The small subunit of bacterial anthranilate 1,2-dioxygenase poses a mixed chemical problem. At the site in question, aromatic and aliphatic side chains lie among arginines and carboxylates, spread over helices, a strand and loops. A binder must fit this surface while paying for the water it strips from polar groups.

The target sequence is: MSALSDVTSREQAARELLSHYVRVVDDPERVHEWPDLFADEAEYVVVTRENLERGLPVAVIRDDSKDRILDRVTVIREFWGAGGRLEDRHYNDVRPRHLVGPVWTEPAEDGSVWVTANFGVWLTPSADPTPRLLALGEYRDHVVFTPQGPRFRSKWVILDTAVLQDVFVYPL

The starting binder is a nanobody: EVQLVESGGGLVQPGRSLTLSCAASGFTISNYLLGWYRQAPGKQRELVAAIFQGRIGQADSVKGRFTISRDNAKNSIYLQMNSLRPEDTALYYCAAFDITNSARYWGQGTQVTVSS

Computed backbone of the complex, before any changes:
């Protein structure tokens, strides 16, 4: 009997994918692994709660493929990593920290799993130890199961913050 | 259709200045992350300068010498290159990155050659 045929095992694997996601995106030496957490057909969508509730088709970010997600991490590393510079910050000069609340899972008929959780992301600059809130909101993720394990088919980041400053450059 | 067209390259003596221009069409540059890259023979393409909203960045090798700017009314991006050195010889590319959907667009490049 396969562990992935058990609904409970799939739900646990989906929760562990989100935990692994946090470990990847908070580590500047691992952020290049971020696209590997997504299925071959995947999306990464960032929307405000207001626009979502109004049914508006406006997204802050919409990467509609794994290749687009890869392009984003490449640009992040070029502009905020060791090789690229915007005057105020390098990716390596700021410590991101994702805090994720209790995780709710809901299995779907096709064997996939929906995952929701509250999240907050803080940034702590090396030169200024005062953390600043980057984003606060909710994940609504769709997890599929591939031969290589669980992957995000979609990650929807629903923002409760009204103003987005540097969220474009950090995986939320 | 999105296009980026560089101009202003050429042959220049060390210590002199040169301004590169990049005309954008098919999109409005104001909401893009904009950069100048260069590729010297036998080397990988590298970011030289970047501008995003009100923030400007420069590679260490050109810091204090090169300045990126933009003119939203002309939908154009510029690179002011001062105190040019032979090691600045390269093909220079303008690039735009759509923060919303990760699309990146490249120009065809303009050659800058610094020699006496």
């Amino acid at each position: 009997m396969s562990a992935l045929s058990d609904v409970t095992s799939r739900e646990q694997a989906a929760r562990e994918l989100l935990s692994h996601y946090v470990r990847v995106v908070d580590d500047p030496e691992r952020v290049h692994e971020w696209p590997d957490l997504f299925a071959d057909e995947a999306e990464y969508v960032v929307v405000t709660r207001e626009n979502l509730e109004r049914g508006l088709p406006v997204a802050v970010i919409r990467d509609d493929s794994k290749d687009r997600i890869l392009d984003r991490v490449t640009v992040i590393r070029e502009f905020w990593g060791a090789g690229g510079r915007l005057e105020d910050r390098h990716y390596n000069d700021v410590r991101p920290r994702h805090l994720v609340g209790p995780v709710w899972t809901e299995p779907a008929e096709d064997g996939s799993v929906w995952v929701t959780a509250n999240f907050g992301v803080w940034l702590t600059p090396s030169a200024d130890p005062t953390p600043r809130l980057l984003a606060l909101g909710e994940y609504r993720d769709h997890v599929v199961f591939t031969p290589q394990g669980p992957r995000f088919r979609s990650k929807w980041v629903i923002l409760d913050t009204a103003v987005l400053q540097d969220v474009f450059v950090y995986p939320l | 259709e999105v296009q980026l067209v560089e101009s202003g390259g050429g042959l220049v003596q060390p210590g002199r200045s040169l301004t590169l221009s990049c005309a954008a069409s098919g999109f409005t540059i104001s909401n893009y992350l904009l950069g100048w890259y260069r590729q010297a023979p036998g080397k990988q393409r590298e970011l030289v300068a970047a501008i995003f909203q009100g923030r400007i960045g420069q590679a260490d090798s050109v810091k204090g010498r090169f300045t990126i700017s933009r003119d939203n009314a002309k939908n154009s991006i510029y690179l002011q290159m001062n105190s040019l050195r032979p090691e600045d010889t390269a093909l220079y590319y303008c690039a735009a990155f759509d923060i919303t959907n990760s699309a990146r667009y490249w120009g065809q490049g303009t050659q800058v050659t610094v020699s006496s």

Structures and outcomes alike come from a structural model, so they are plausible predictions that no experiment has checked. Numbering runs sequentially along each chain and follows no antibody scheme. Edited residues always belong to the binder, and the residues they touch belong to the target.

The first trial changes Phe52 to Leu and Arg55 to Lys in CDR2, and Ser102 to Val in CDR3. Phe52 rests on target Phe168, Arg55 pairs with Asp166, and Ser102 hydrogen-bonds to Asp63, Arg72 and the Arg68 backbone. Computed binding goes down sharply, and the model cannot place the variant reliably. Losing the ring or the hydroxyl may be responsible.

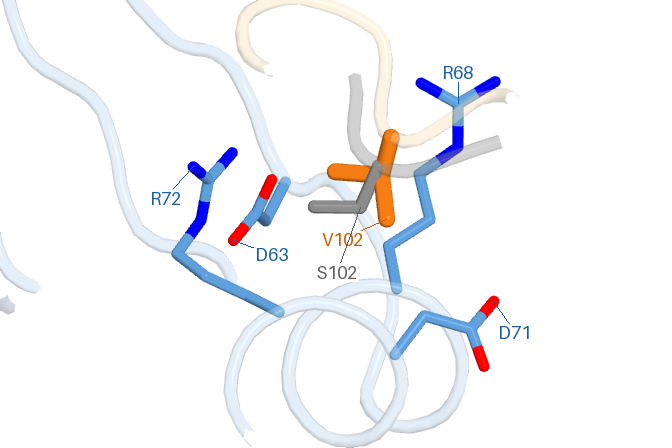
Ser102 to Val is shown beside target Asp63, Arg68 and Arg72, with the old side chain gray, the new one orange and target residues blue. These views use one predicted model apiece and draw its polar contacts as dashes; a bond that most other predictions lack is treated as absent in the text.

Again from the start, Gly57 goes to Ser, Gln58 to Tyr and Arg104 to Gln. Gly57 grazes the target loop around Leu86, Gln58 bonds backbone to backbone with Arg85, and Arg104 forms a salt bridge with Glu78. The result is a large predicted loss, without a dependable pose. Neutral glutamine cannot keep the salt bridge, which may contribute.

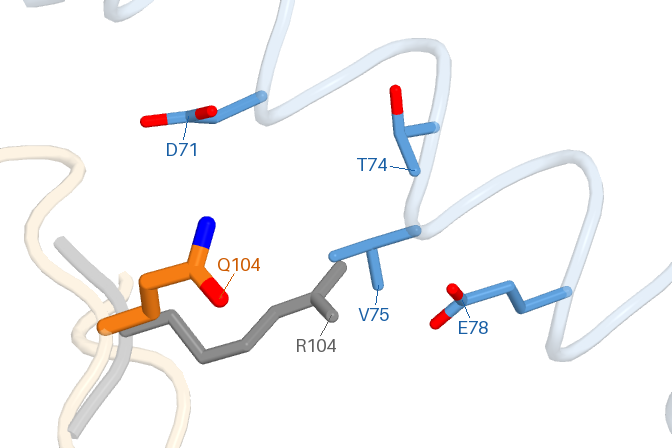
Arg104 to Gln is overlaid on the earlier pose, near target Val75 and Glu78.

The third trial combines Leu33 to Ile, Arg55 to Lys, Phe97 to Leu and Asn101 to Asp. Leu33 in CDR1 lies against target Phe79 and Trp80, Arg55 meets Asp166, Phe97 in CDR3 covers Val75, and Asn101 skims Asp63 and nearby arginines. By the model, this variant is far less likely to bind. No clear arrangement emerges, though leucine may cover Val75 less well than a ring.

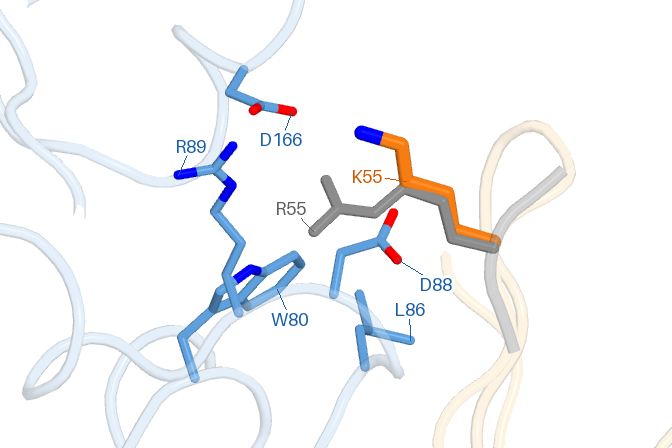
Arg55 to Lys is overlaid on the earlier pose, near target Asp88 and Asp166.

Three CDR2 edits follow: Ala50 to Lys, Phe52 to Val and Arg55 to Tyr. The old residues contact target Phe79, Phe168 and Asp166, respectively. The modelled interaction gets weaker and its geometry is uncertain, so the start remains the running best. A long, charged lysine plausibly fits badly where a methyl group meets an aromatic ring.

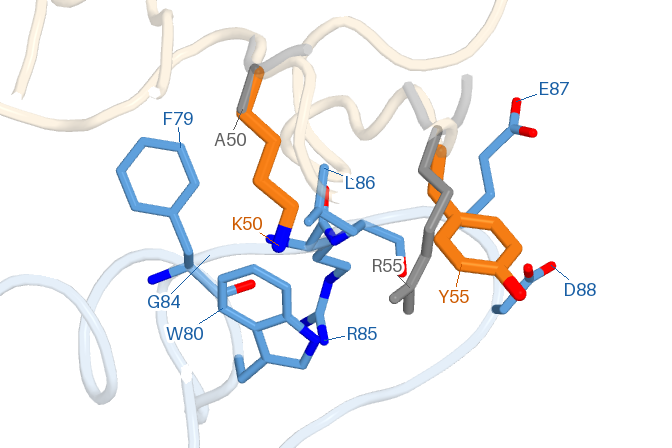
Arg55 to Tyr and Ala50 to Lys are overlaid on the earlier pose, near target Phe79, Trp80 and Leu86.

The fifth trial takes Phe52 to Trp, Arg55 to Ile and Ala103 to Arg. The first two positions hold target Phe168 and Asp166, while Ala103 only brushes Arg68. Computed binding goes up, and all three edits enter the running best. Trp52 spans Phe79 and Phe168 and hydrogen-bonds to the Gln165 backbone. Ile55 has no steady partner, Arg103 approaches the like-charged Arg68, and some contacts disappear, including binder Leu33 with target Trp80. The broader indole may outweigh these costs, although its effect is not isolated.

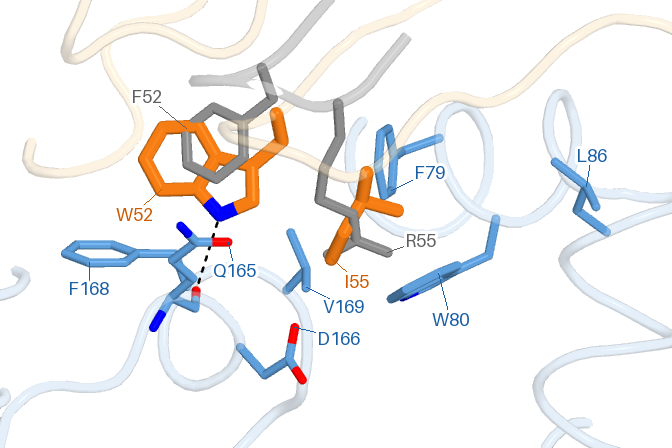
Arg55 to Ile and Phe52 to Trp appear with target Phe79, Gln165, Asp166 and Phe168.

On this new background, Ile56 goes to Tyr, Phe97 to Thr and Ser102 to Glu. Ile56 lightly touches target Leu86, Phe97 covers Val75, and Ser102 nestles against Arg68 with hydrogen bonds. A large predicted loss follows, with no settled pose. Threonine offers less nonpolar surface, and glutamate may be too long for serine's niche.

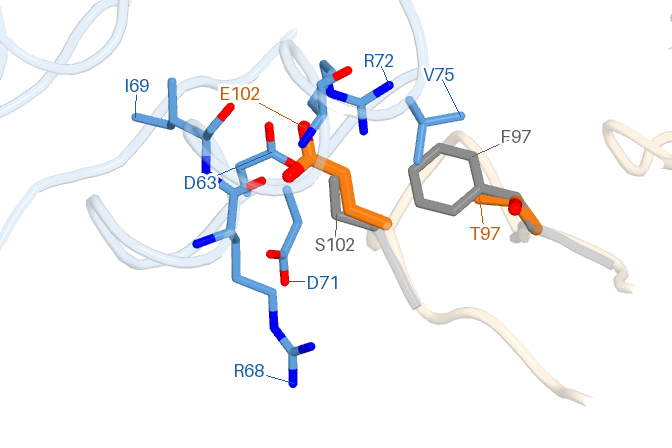
Ser102 to Glu and Phe97 to Thr are overlaid on the earlier pose, near target Asp63, Arg68 and Val75.

Next come Trp52 to Leu, Gln58 to Glu and Phe97 to Trp. Trp52 engages target Phe79, Phe168 and Gln165, Gln58 now shares a backbone hydrogen bond with Ala82, and Phe97 sits on Val75. The model makes this variant less likely to bind. Trp97 reaches Arg72, Val75 and Val169, and binder Glu58 and Lys63 both engage target Glu87, but Leu52 hardly touches anything. The added contacts apparently fail to compensate for the missing indole.

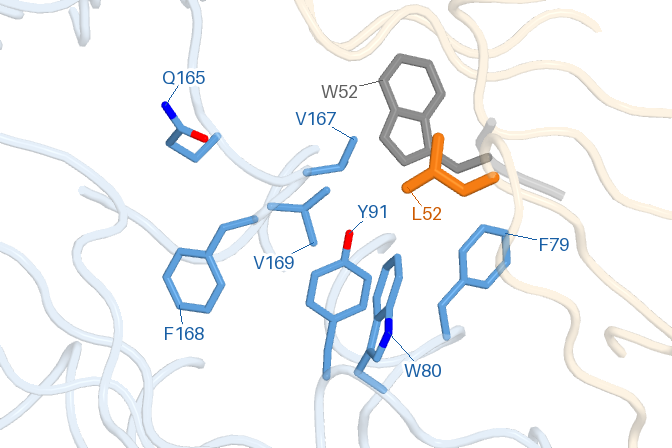
Trp52 to Leu appears with target Phe79, Trp80, Gln165 and Phe168.

The eighth trial changes Phe97 to Met, Ile99 to Tyr and Thr100 to Trp, all in CDR3. These lean on target Val75, Phe168 and Val60, respectively, and Thr100 also hydrogen-bonds to Val60, Arg62 and Arg72. The modelled interaction gets much weaker. Placement is unreliable, but two bulky rings could crowd a loop that runs close to the target backbone.

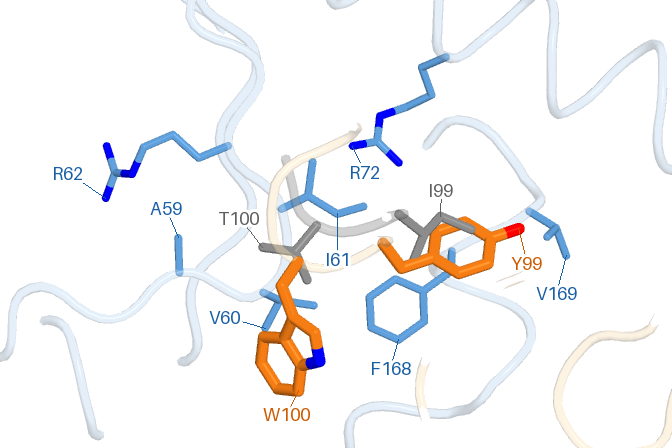
Ile99 to Tyr and Thr100 to Trp are overlaid on the earlier pose, near target Val60, Arg62 and Phe168.

In the ninth trial, Gln58 goes to Tyr, Thr100 to Tyr and Ser102 to Glu. Their backbones bond to target Ala82, Arg62 and Arg68, respectively. Computed binding goes far down, leaving no trustworthy pose. The two larger CDR3 side chains may push the loop out of hydrogen-bonding range.

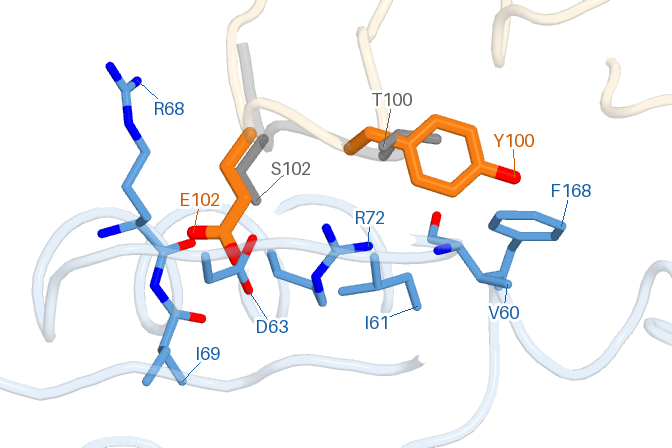
Thr100 to Tyr and Ser102 to Glu are overlaid on the earlier pose, near target Val60, Asp63 and Arg68.

The tenth trial combines Asn31 to Thr, Leu33 to Ile, Gln58 to Tyr and Ile99 to Leu. Asn31 in CDR1 has no steady partner, Leu33 touches target Val75 and Phe79, Gln58 bonds to Ala82, and Ile99 rests on Phe168. There is a predicted gain, and this variant becomes the running best. Ile33 and Leu99 both reach target Trp80 while keeping Phe79 and Phe168, respectively. Binder Trp52 leaves Phe168 and meets Trp80 and Leu86, whereas Thr31 stays free and Tyr58 only grazes Arg85. Different branching may let the binder close around Trp80, though no single edit can take the credit. Ile33 and Tyr58 also occur in earlier losing variants, so a failed combination does not condemn each member.

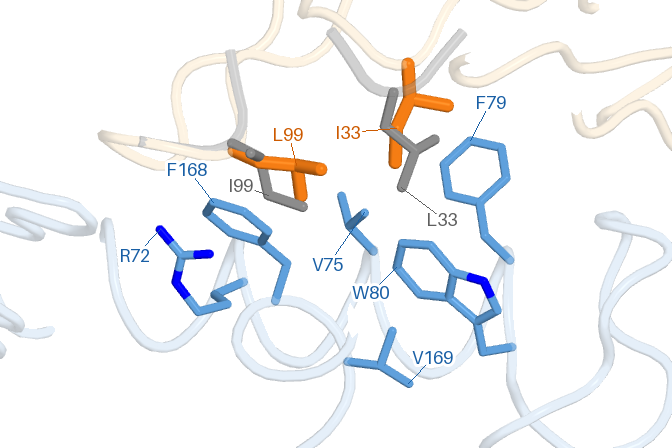
Ile99 to Leu and Leu33 to Ile appear with target Phe79, Trp80 and Phe168.

From that design, Ile33 goes to Arg, Ile55 to Leu, Phe97 to Tyr and Leu99 to Arg. Ile33 and Leu99 share target Trp80, Ile55 now lies on Leu86 and Asp88, and Phe97 covers Asp71 and Val75. Binding becomes far less likely by the model, which finds no convincing pose. Burying two charges in the aromatic patch probably carries a heavy desolvation cost.

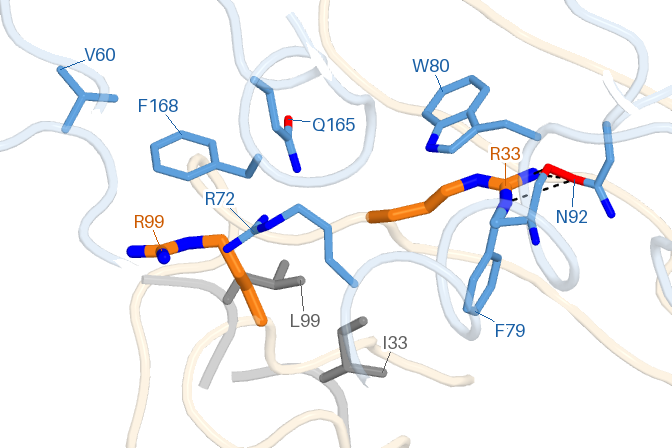
Leu99 to Arg and Ile33 to Arg appear with target Phe79, Trp80 and Phe168.

The twelfth trial changes Ile33 to Asp, Gly57 to Arg and Phe97 to Gln. Ile33 contacts target Phe79 and Trp80, Gly57 bonds backbone to backbone with Arg85, and Phe97 meets Asp71 and Val75. The predicted loss is large and the geometry unresolved. Polar groups likely suit the nonpolar surfaces poorly, and arginine may not fit where glycine does.

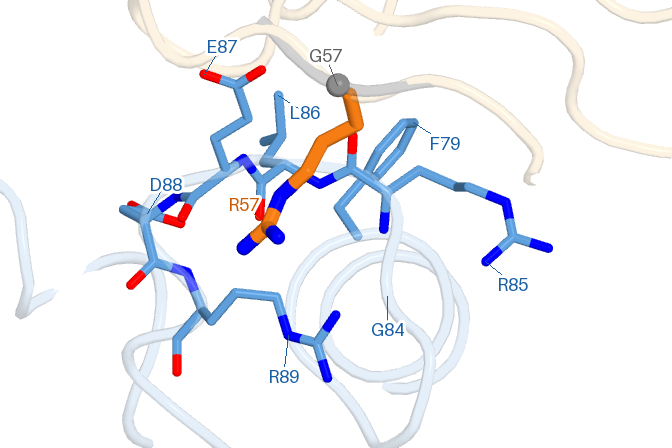
Gly57 to Arg is overlaid on the earlier pose, near target Arg85, Leu86 and Glu87.

Another trial takes Tyr58 to Trp, Phe97 to Ser and Leu99 back to Ile. Tyr58 skims target Arg85, Phe97 covers Asp71 and Val75, and Leu99 spans Trp80 and Phe168. The modelled interaction weakens greatly. Trp58 makes only glancing contact, Ser97 scarcely reaches Val75, and Ile99 loses Trp80. The pose also shifts, moving binder Ile33 from target Phe79 and Trp80 onto Val75, which suggests that Phe97 and Leu99 help keep their neighbours in register.

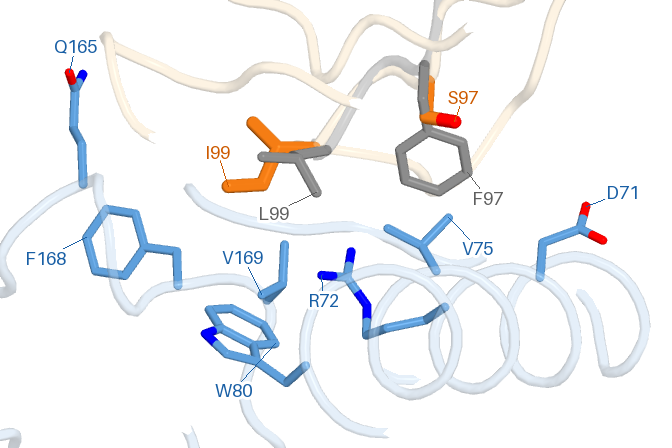
Leu99 to Ile and Phe97 to Ser appear with target Val75, Trp80 and Phe168.

The fourteenth trial combines Trp52 to Tyr, Ala59 to Trp, Thr100 to Phe and Ser102 to Glu. Trp52 lies against target Trp80, Leu86 and Gln165, and Ala59 brushes Arg85. Thr100 bonds to Arg62 and Arg72, and Ser102 to Asp63, Arg68 and Arg72. Computed binding goes down steeply. With no reliable structure, crowding in CDR3 and a smaller ring at position 52 both remain possible causes.

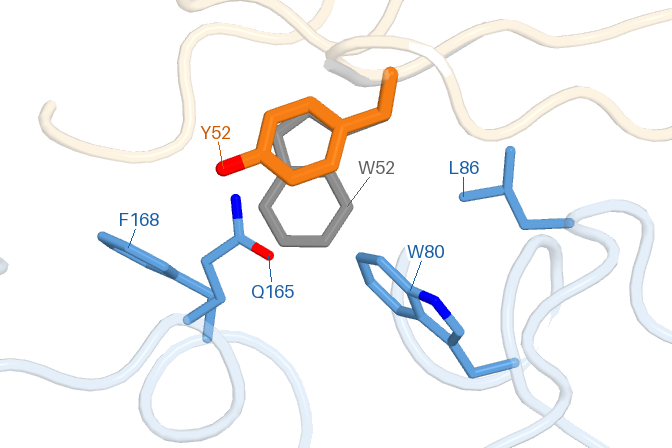
Trp52 to Tyr is overlaid on the earlier pose, near target Trp80, Leu86 and Gln165.

Then Ile51 goes to Tyr, Trp52 to Val, Ile56 to Arg and Thr100 to Val. Ile51 grazes target Leu86, Trp52 rests on Trp80, and Ile56 and Thr100 pair with the backbones of Glu87 and Arg62. The edits bring a large predicted loss and no well-defined complex. Valine resembles threonine in shape but is far smaller than tryptophan, so lost packing at position 52 is a reasonable suspect.

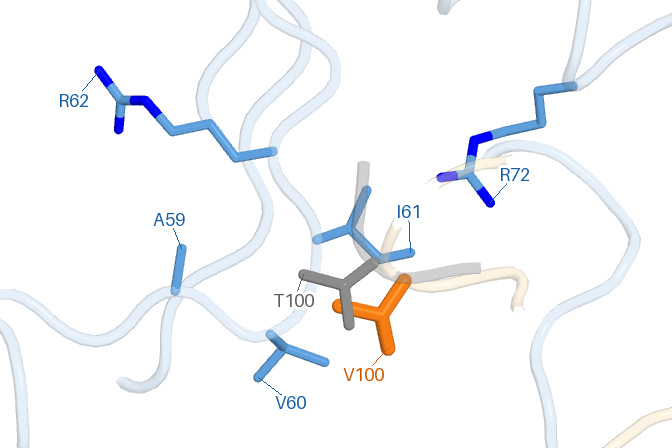
Thr100 to Val appears with target Val60, Arg62 and Arg72.

The sixteenth trial changes Tyr58 to Arg, Phe97 to Arg, Leu99 to Asn and Ser102 to Asp. The old residues lie by target Arg85, Val75, Trp80 and Asp63, respectively. The model finds binding much less likely and cannot settle on a pose. Nonpolar contacts are presumably lost, and Asp102 may be repelled by Asp63.

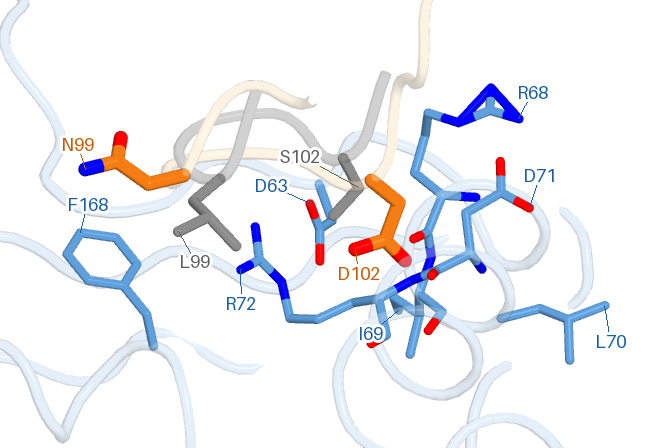
Leu99 to Asn and Ser102 to Asp are overlaid on the earlier pose, near target Asp63, Arg72 and Phe168.

In the seventeenth trial, Leu99 goes to Phe, Thr100 to Gln and Ser102 to Asp. All three hydrogen-bond to target Arg72, and Leu99 also touches Trp80 and Phe168. The modelled interaction gets far weaker, with placement again doubtful. Larger side chains and an added charge may disrupt the close fit of CDR3.

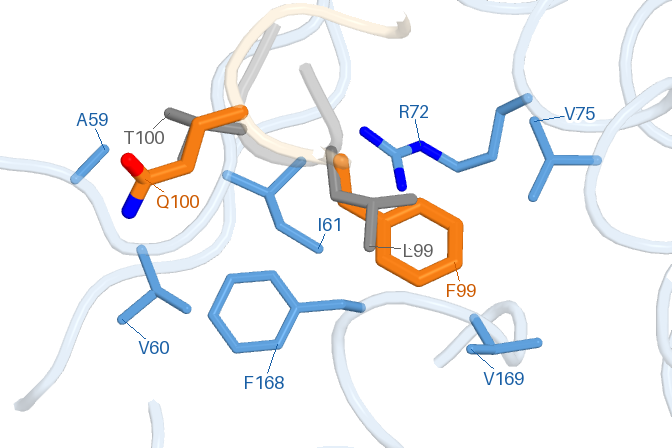
Leu99 to Phe and Thr100 to Gln appear with target Val60, Arg72 and Phe168.

The overall best is the design from the tenth trial, carrying Thr31, Ile33, Trp52, Ile55, Tyr58, Leu99 and Arg103. By the model it is far more likely to bind than the start, although confidence in its interface is only moderate.

Its sequence is: EVQLVESGGGLVQPGRSLTLSCAASGFTISTYILGWYRQAPGKQRELVAAIWQGIIGYADSVKGRFTISRDNAKNSIYLQMNSLRPEDTALYYCAAFDLTNSRRYWGQGTQVTVSS

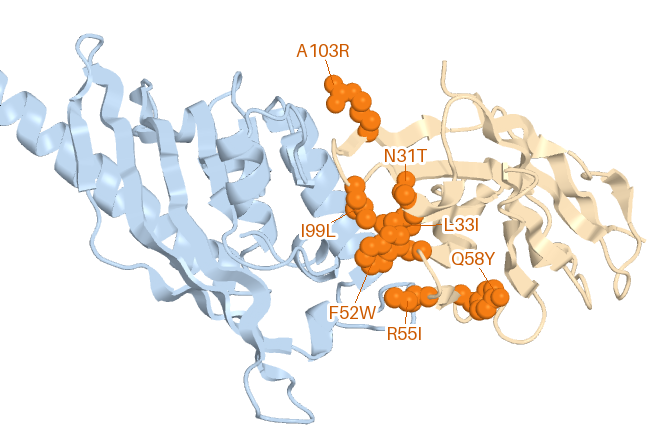
The final complex shows the target in pale blue and the binder in pale orange, with side chains that differ from the start as orange spheres.

The predictions favor nonpolar cover for target Phe79, Trp80 and Phe168, supplied by aliphatic Ile33 and Leu99 and the large indole of Trp52, with help from binder Leu47 and small Ala50. Alongside these, they favor Phe97 over target Val75, and compact Thr100 and Ser102 where CDR3 hydrogen-bonds to Arg62, Asp63, Arg68 and Arg72. Binder Ile56 and Gly57 pair with the backbones of target Glu87 and Arg85, binder Tyr37 and Arg104 hold target Glu78, and binder Arg103 pairs with target Asp64. Because every trial bundles edits, the preference at any one position is an inference. Taken together, the predictions argue against charges facing the aromatic patch, a smaller residue at binder position 52, replacement of Phe97, and added bulk or acidity at positions 100 and 102.